Editing an antibody against Brassica BSK

The target was a segment of the serine/threonine-protein kinase BSK from Brassica, and the binder was an antibody Fv.

Target sequence: MNLCRRKNKSTDSFEEWMEEVKDIQEVRKHGDQAFLEQDFETAIHCYSQFIDSRRTVYPSVYARRSLCYLFCNQPDRALYDGMIAQEVFPDWPTAFYLQSVALYIQIKYDHLILLIL

Starting Fv: VH: DVQLQESGPSLVKPSQTLSLTCSVTGDSISRYHWSWIRKFPGNRLEYMGYVLNVGYSGYNPSLKSRISITRDTSKNQYYLDLNSVTTEDTATYYCANLMLFYWGQGTLVTVSA VL: DIVLTQSPATLSVTPGNSVSLSCRASQSIGYNLHWYQQKSHESPRLLIKYASRLESGIPSRFRGRGRGTRFRLSINSVETEDFGMYFCQQFKQLPFTFGGGTKLEIK

In silico complex, binder last:
């Protein structure tokens, strides 16, 4: 057994873990900045990276990505994110609102397609 | 403590509609999304679809033309209707919330002449 | 749809020995995977959520790990109560999907 090697690996693993956490926090921060600048495509990318790196649901991030999807005319994806946010935070009016707006857009889009066809 | 209980017929004839009820106690169904899952005799699980807390439903594409999932918030129940069943629809049917990990006990439905 | 492939389909083990079950996803799902146990005539029982978080009340001999496309469930020192079916389930996107299952049986 190599105790020095295990400590070095553990220390390196801890530093890697801290840097990963810092990197993920910067991804969230970059997403929030892109959101404020109305660069919703970049914000979606950043929020998706953040979501896929976590072992729990952060409803605020799902809600922000949902809104980004609405601005990018992807109401099906916005609906899913609103659903997830409300499942974790069920009395949150924002999550309910996001789902309702996504459904409204989806219904209008489907209705318009039928009228054209 | 949220509890789910499936109810409905255990035997359905081919070409008929399979109709099941999930009764939920311990919380309001209007707060969450609710699903139906079935387990075939070979132990394969299939996610059938859901009803959203806003009342809209989504379905597995493999079932889309035959399935309806609805709810009645005044009875705290949600429902599965599966049309035009065949013997291949024989399965144990579960109601569930897969995000909060609530499962009913399951009900076996056999489709045979 | 995200396909989950479990292996092996059947795993025979003598109580006291350790086993490892595999679940592979057709695309990256991050940590969005749950493990269930199902015994005959029972509903599925949650064991592990988010790939590695042990559910309250589940014995510590169960351990999950993995991220992305490759996941494993380990059972150290299998007990007679552990025999049954084991399923992985993804919740990255709808429709949610399940693996084909691994049957853990007595050798």
């Amino acid at each position: 057994m190599n105790l020095c090697r295990r400590k070095n690996k553990s220390t390196d693993s801890f530093e890697e873990w801290m840097e990963e956490v810092k990197d993920i926090q910067e991804v969230r921060k970059h997403g929030d900045q892109a959101f404020l600048e109305q660069d919703f495509e970049t914000a979606i990318h950043c929020y998706s990276q953040f979501i896929d790196s976590r072992r729990t649901v952060y409803p605020s991030v799902y809600a922000r990505r949902s809104l980004c999807y609405l601005f990018c005319n992807q109401p099906d994806r916005a609906l899913y994110d609103g659903m997830i946010a409300q499942e974790v935070f069920p009395d949150w009016p924002t999550a309910f609102y996001l789902q309702s707006v996504a459904l409204y857009i989806q219904i209008k889009y489907d209705h318009l397609i039928l009228l054209i066809l | 403590d949220v509890q789910l209980q499936e109810s409905g017929p255990s035997l359905v004839k081919p070409s008929q509609t399979l109709s099941l009820t999930c009764s939920v106690t311990g919380d309001s169904i209007s707060r969450y999304h609710w699903s139906w899952i079935r387990k075939f005799p070979g132990n394969r699980l299939e996610y059938m679809g859901y009803v959203l807390n806003v009342g809209y439903s989504g379905y597995n594409p493999s079932l889309k033309s035959r399935i309806s999932i609805t709810r009645d918030t005044s009875k705290n129940q949600y429902y599965l209707d599966l049309n035009s069943v065949t013997t291949e629809d024989t399965a144990t049917y579960y109601c569930a919330n897969l995000m909060l990990f609530y499962w009913g006990q399951g009900t076996l439905v056999t489709v045979s002449a | 749809d995200i396909v989950l492939t479990q292996s092996p389909a059947t795993l025979s083990v003598t109580p006291g020995n350790s086993v490892s079950l595999s679940c592979r996803a057709s695309q990256s799902i991050g940590y969005n995977l749950h493990w269930y146990q199902q015994k005959s005539h029972e509903s599925p029982r949650l064991l592990i959520k988010y790939a590695s978080r042990l559910e309250s009340g589940i014995p510590s001999r169960f351990r999950g790990r993995g991220r992305g496309t490759r996941f494993r469930l380990s059972i150290n020192s299998v007990e007679t109560e552990d025999f049954g079916m084991y399923f992985c389930q993804q919740f990255k996107q709808l429709p949610f999907t399940f693996g084909g299952g691994t049957k853990l049986e007595i050798k």

The site was largely helical. Y80, M83 and I84 offered hydrophobic surface beside the polar Q86 and E87, with F96 and L103 on another helix and D52 leading into a loop containing R55. Numbering runs sequentially along each chain, and residues without a VH or VL label belong to the target. All structures and outcomes were computed, and none was confirmed by experiment. Each variant was compared with the best design so far, called the parent sequence.

The first variant combined VH L52->W and VL S52->P. The leucine had rested on L79 and M83, and the serine had hydrogen-bonded to R55. The prediction was that the pair greatly weakened binding. No reliable pose emerged. Tryptophan may have been too bulky, and proline lacks the serine hydroxyl.

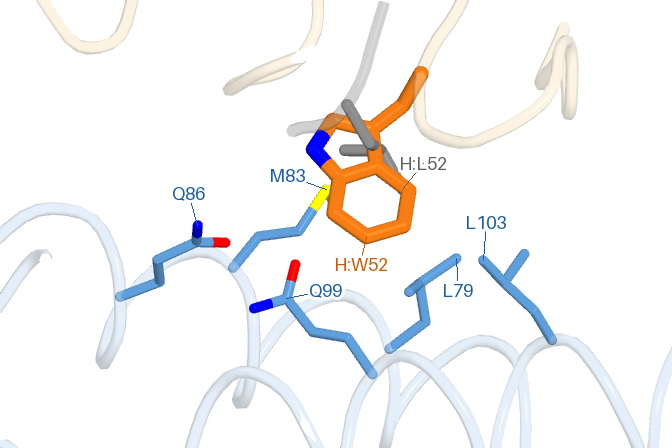
VH L52->W near L79 and M83, with the old side chain gray, the new one orange and target residues blue. These views use one predicted model apiece and draw its polar contacts as dashes; a bond that most other predictions lack is treated as absent in the text.

Next came VH V54->Y, at a valine touching F96 and L103, and VL Y50->L, at a tyrosine lying against R55 and T56. The computed verdict was worse binding. The Fv could not be placed with confidence, perhaps because one site was crowded or the other lost its ring.

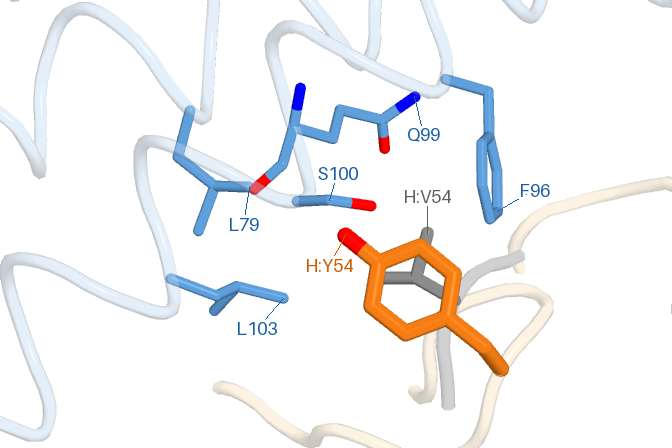
VH V54->Y with F96, Q99 and L103.

VH V54->W changed the same valine, alongside VL Q93->I, where glutamine had grazed Y80. When these entered the parent sequence, predicted binding was much weakened. The pose was again uncertain, suggesting limited room for an aromatic ring at VH 54.

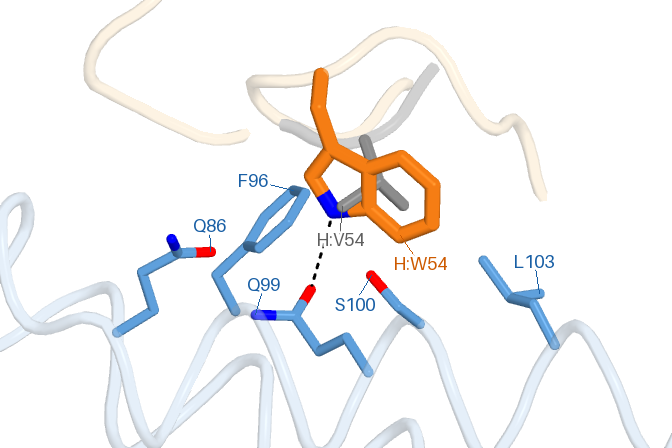
VH V54->W with Q86, F96 and L103.

VH H33->L and VH N53->L replaced polar residues. The histidine had touched M83 and hydrogen-bonded to E87, and the asparagine had bonded to Q86 and Q99. With both edits, predicted affinity fell sharply. No dependable pose remained, plausibly because leucine side chains cannot form hydrogen bonds.

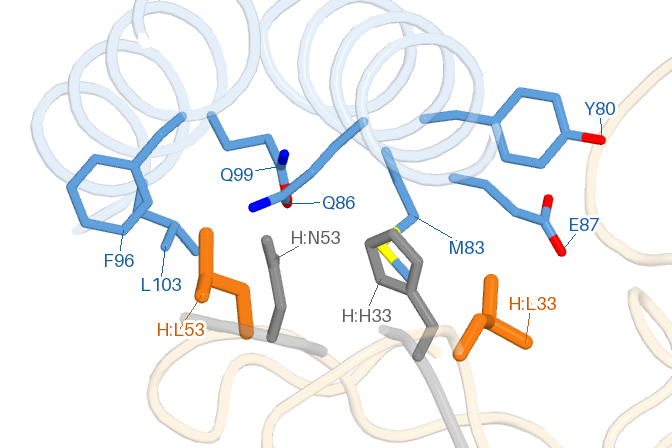
VH H33->L and VH N53->L with M83, Q86, E87 and Q99.

VH L98->F altered a CDR-H3 residue with no steady target contact, and VL Q93->R replaced the glutamine at the edge of Y80. Under these edits, modelled affinity moved upward, and the variant became the parent sequence. VH F98 packed against Y80 and M83, while VL R93 sat near the similarly charged R77. The ring reaching unused hydrophobic surface seemed the likelier help, though neither edit was tested alone.

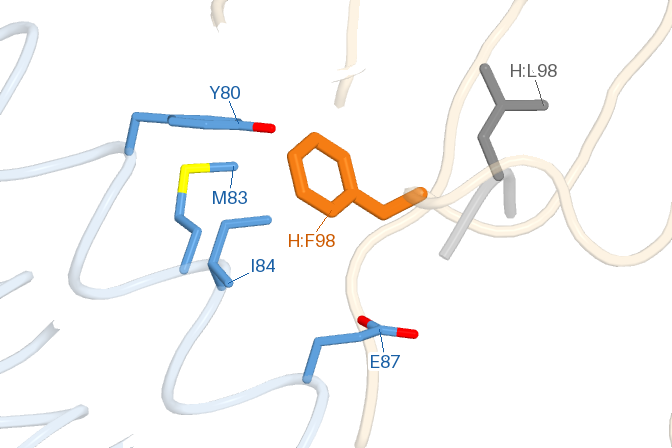
VH L98->F with Y80 and M83, the old binder laid onto the new pose.

VH H33->D was paired with VL Y31->F. The histidine now touched M83 and bonded to Q86 and Q99, and the tyrosine lay along S53, R54 and R55. The pair was expected to weaken binding severely. No convincing pose was found. Aspartate near E87 could have been repelled, although the lost tyrosine hydroxyl might also have mattered.

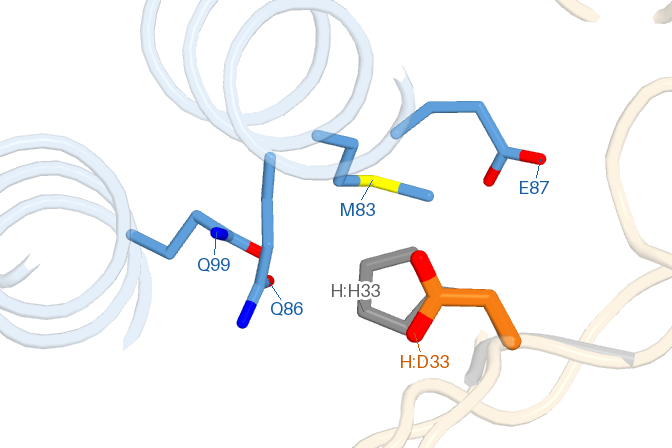
VH H33->D with M83, Q86 and E87, laid onto the earlier pose.

VH Y50->Q changed a tyrosine touching M83, and VH M99->R a methionine touching I84 and E87. The predicted verdict was improved binding, and both edits were carried forward. Glutamine kept the M83 contact, arginine lay against E87, and VL N32 gained a hydrogen bond to D52. Positive charge may have suited E87, although no salt bridge appeared there.

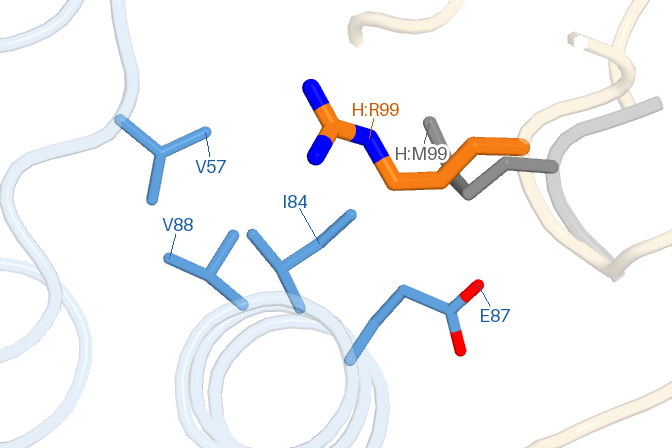
VH M99->R with I84, E87 and V88.

VH L52->P and VL F96->I replaced residues resting on M83 and Y80, respectively. When they were introduced, computed binding weakened. Neither new residue held a steady contact, so the loss probably reflected poorer coverage of the hydrophobic patch.

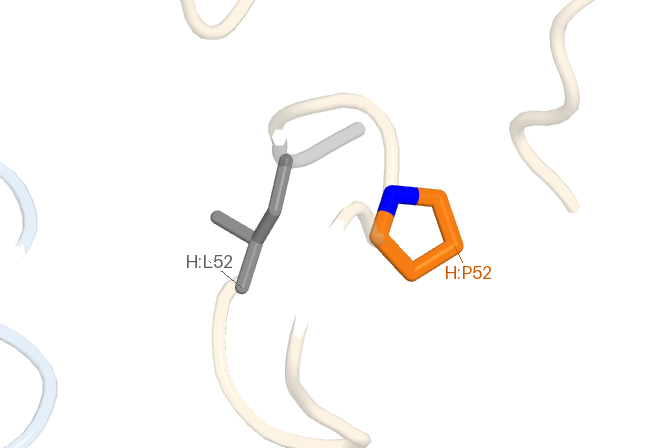
VH L52->P, the old binder laid onto the new pose, with no target residue near enough to draw.

The same contacts with M83 and Y80 were then subjected to VH L52->I and VL F96->L. With these edits, predicted affinity stayed about where it was, and the parent sequence was retained. Isoleucine still met M83, while leucine only brushed Y80. Close packing by VL 96 thus appeared dispensable, at least with M83 still covered.

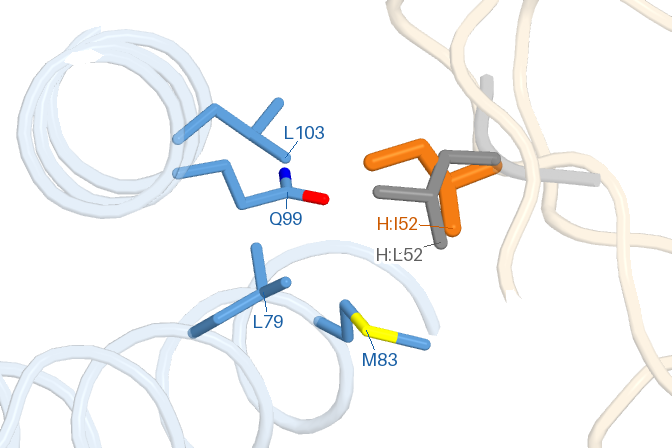
VH L52->I with L79 and M83.

VH R99->Y replaced the arginine against E87, and VL I29->K an isoleucine that scarcely reached D52. Under this pair, modelled affinity moved downward. The Fv adopted a different pose, with the tyrosine on M83 and L103 and its backbone bonded to Q86. The lysine found no lasting partner. Losing the charge beside E87 may have contributed.

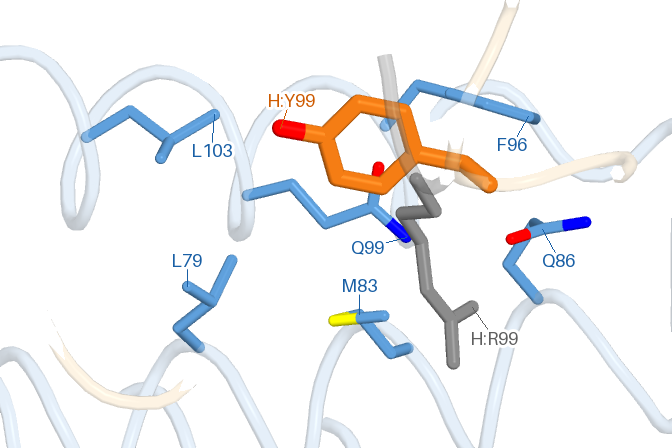
VH R99->Y with M83, Q86 and L103, the old binder laid onto the new pose.

VL Y31->N changed the tyrosine along S53 to R55, and VL K92->P a lysine salt-bridged to D52. The prediction was far weaker binding. No pose could be trusted, consistent with losing both a broad ring and a charge pair at this end of the site.

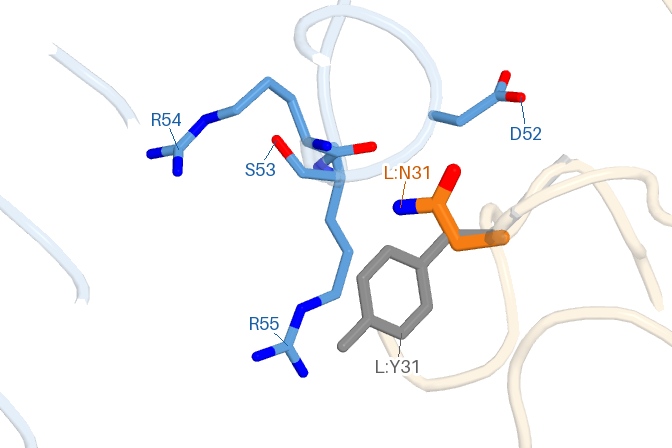
VL Y31->N with D52, S53, R54 and R55, laid onto the earlier pose.

VL Y31->N was also combined with VH F98->L, which reverted the ring contacting Y80, M83 and E87. The computed verdict was much worse binding. The pose was unresolved even with VL K92 intact. Since the starting design had bound confidently in the model with VH L98, suspicion fell more on the missing tyrosine.

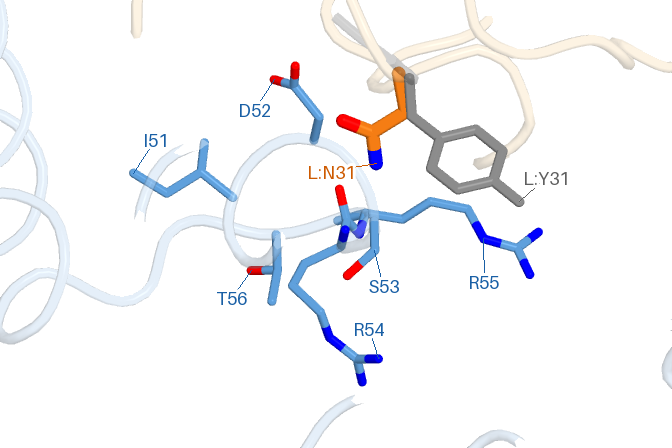
VL Y31->N with I51, D52, R55 and T56, laid onto the earlier pose.

VL G30->S, at a glycine just reaching D52, accompanied VL Y31->R at the same tyrosine. When both entered the parent sequence, predicted binding was greatly weakened. The pose shifted, and neither residue kept a steady contact. Arginine was probably a poor match for a loop already carrying R54 and R55.

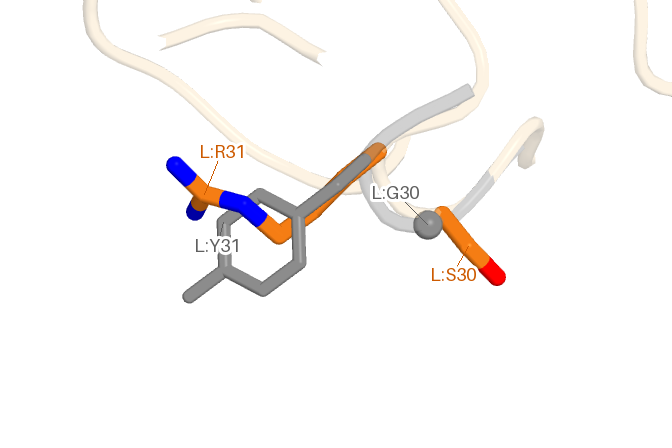
VL G30->S and VL Y31->R, the old binder laid onto the new pose, with no target residue near enough to draw.

VL G30->N changed that glycine beside D52, while VL F91->G altered a residue whose backbone bonded to Y80. With these edits, modelled affinity fell steeply. The backbone bond survived, and the asparagine bonded to D52 as VL N32 let go of it. The contacts did not explain so large a drop, though removing a ring for flexible glycine might have loosened CDR-L3.

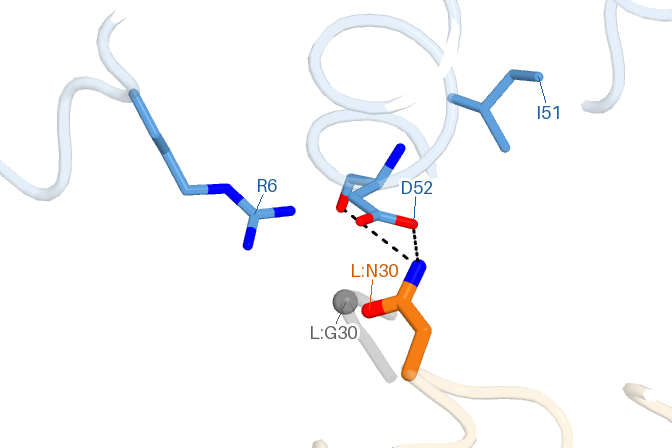
VL G30->N with R6, I51 and D52.

VL Y50->L, at the tyrosine against R55 and T56, was joined by VL L94->V, at a leucine on Y80. Under these edits, predicted affinity moved far downward. The pose changed, putting VL L50 on Y80 and I84 and VL V94 on Q106 and I107. The original side chains had presumably helped to orient the Fv.

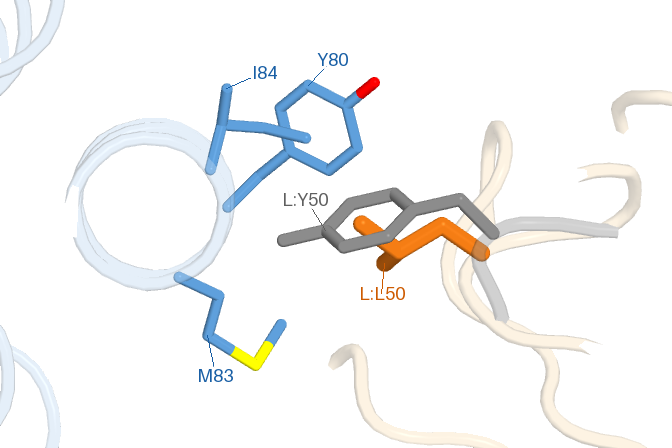
VL Y50->L with Y80, M83 and I84, the old binder laid onto the new pose.

VH H33->D removed a histidine that touched M83 and bonded to its backbone, and VH R99->M reverted the arginine against E87. The pair was expected to weaken binding greatly. No credible pose resulted. Adding negative charge and removing positive charge near E87 offered a likely explanation.

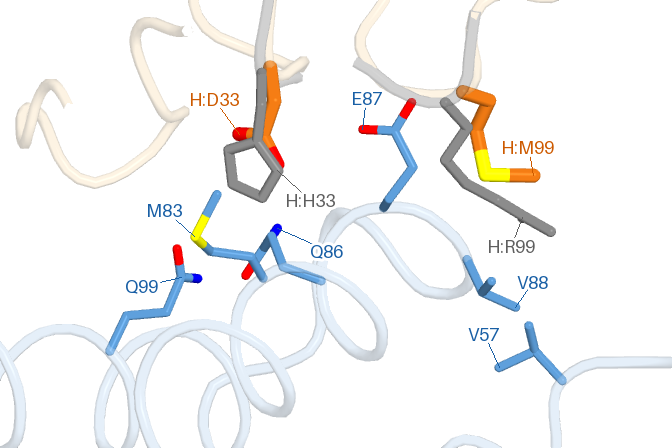
VH H33->D and VH R99->M with M83, Q86 and E87, laid onto the earlier pose.

VH F98->R replaced the ring on Y80, M83 and E87, and VL L94->A shortened the leucine on Y80. The predicted verdict was much worse binding. Arginine kept M83 and formed a salt bridge with E87, but both positions lost Y80. The new charge pair apparently could not repay the lost packing.

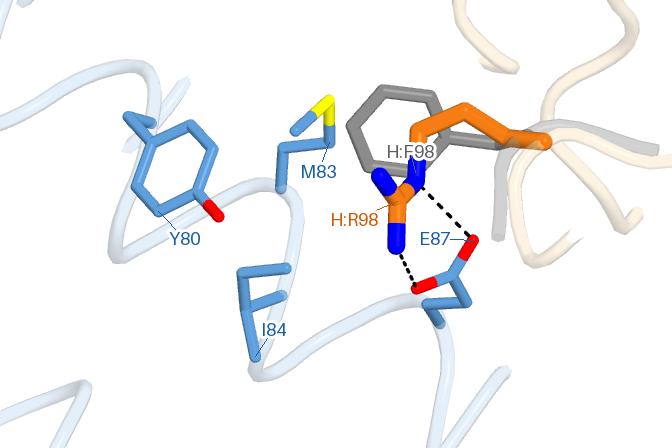
VH F98->R with Y80, M83 and E87.

VH V54->I enlarged a valine that now touched only F96, and VL K92->R changed the lysine salt-bridged to D52. When these were introduced, computed binding improved, and both were kept. Isoleucine reached L103 as well as F96. Arginine preserved the salt bridge and packed against D52, despite nearby R65. Either modest enlargement could have tightened the fit.

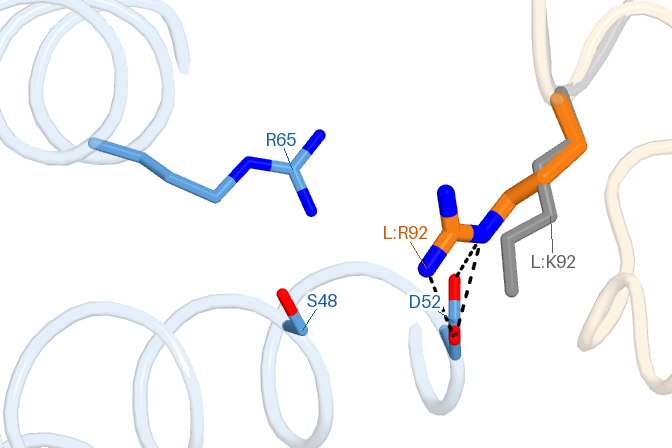
VL K92->R with S48, D52 and R65.

This variant was the best overall, with a confidently modelled interface and far better predicted binding than the start. It carried VH Y50->Q, V54->I, L98->F and M99->R, together with VL K92->R and Q93->R.

Final Fv: VH: DVQLQESGPSLVKPSQTLSLTCSVTGDSISRYHWSWIRKFPGNRLEYMGQVLNIGYSGYNPSLKSRISITRDTSKNQYYLDLNSVTTEDTATYYCANFRLFYWGQGTLVTVSA VL: DIVLTQSPATLSVTPGNSVSLSCRASQSIGYNLHWYQQKSHESPRLLIKYASRLESGIPSRFRGRGRGTRFRLSINSVETEDFGMYFCQQFRRLPFTFGGGTKLEIK

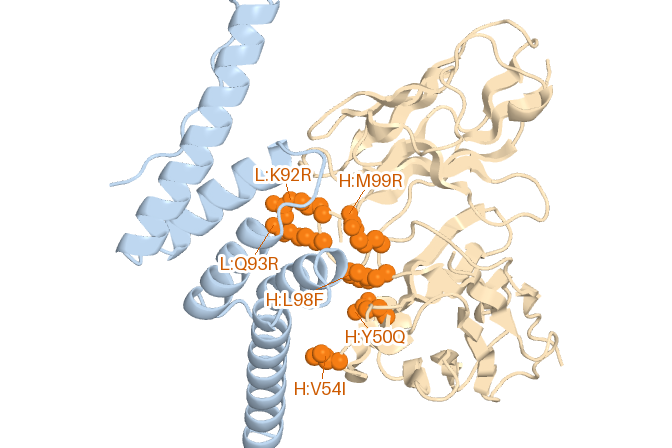
The final complex, with the target pale blue, the binder pale orange and changed side chains as orange spheres.

Because edits came in pairs, individual preferences remained inferences. The predictions favored hydrophobic cover for Y80 and M83, from phenylalanine at VH 98, leucine or isoleucine at VH 52 and leucine at VL 94. Isoleucine at VH 54 suited F96 and L103. Around Q86, E87 and Q99, they favored the hydrogen bonding of VH H33 and VH N53, with arginine at VH 99. D52 was best served by a basic residue at VL 92, and the R55 loop by tyrosines at VL 31 and VL 50. They argued against large aromatics at VH 52 or VH 54, an acid at VH 33, proline at VH 52, VL 52 or VL 92, glycine at VL 91, and trading packing on Y80 for a salt bridge.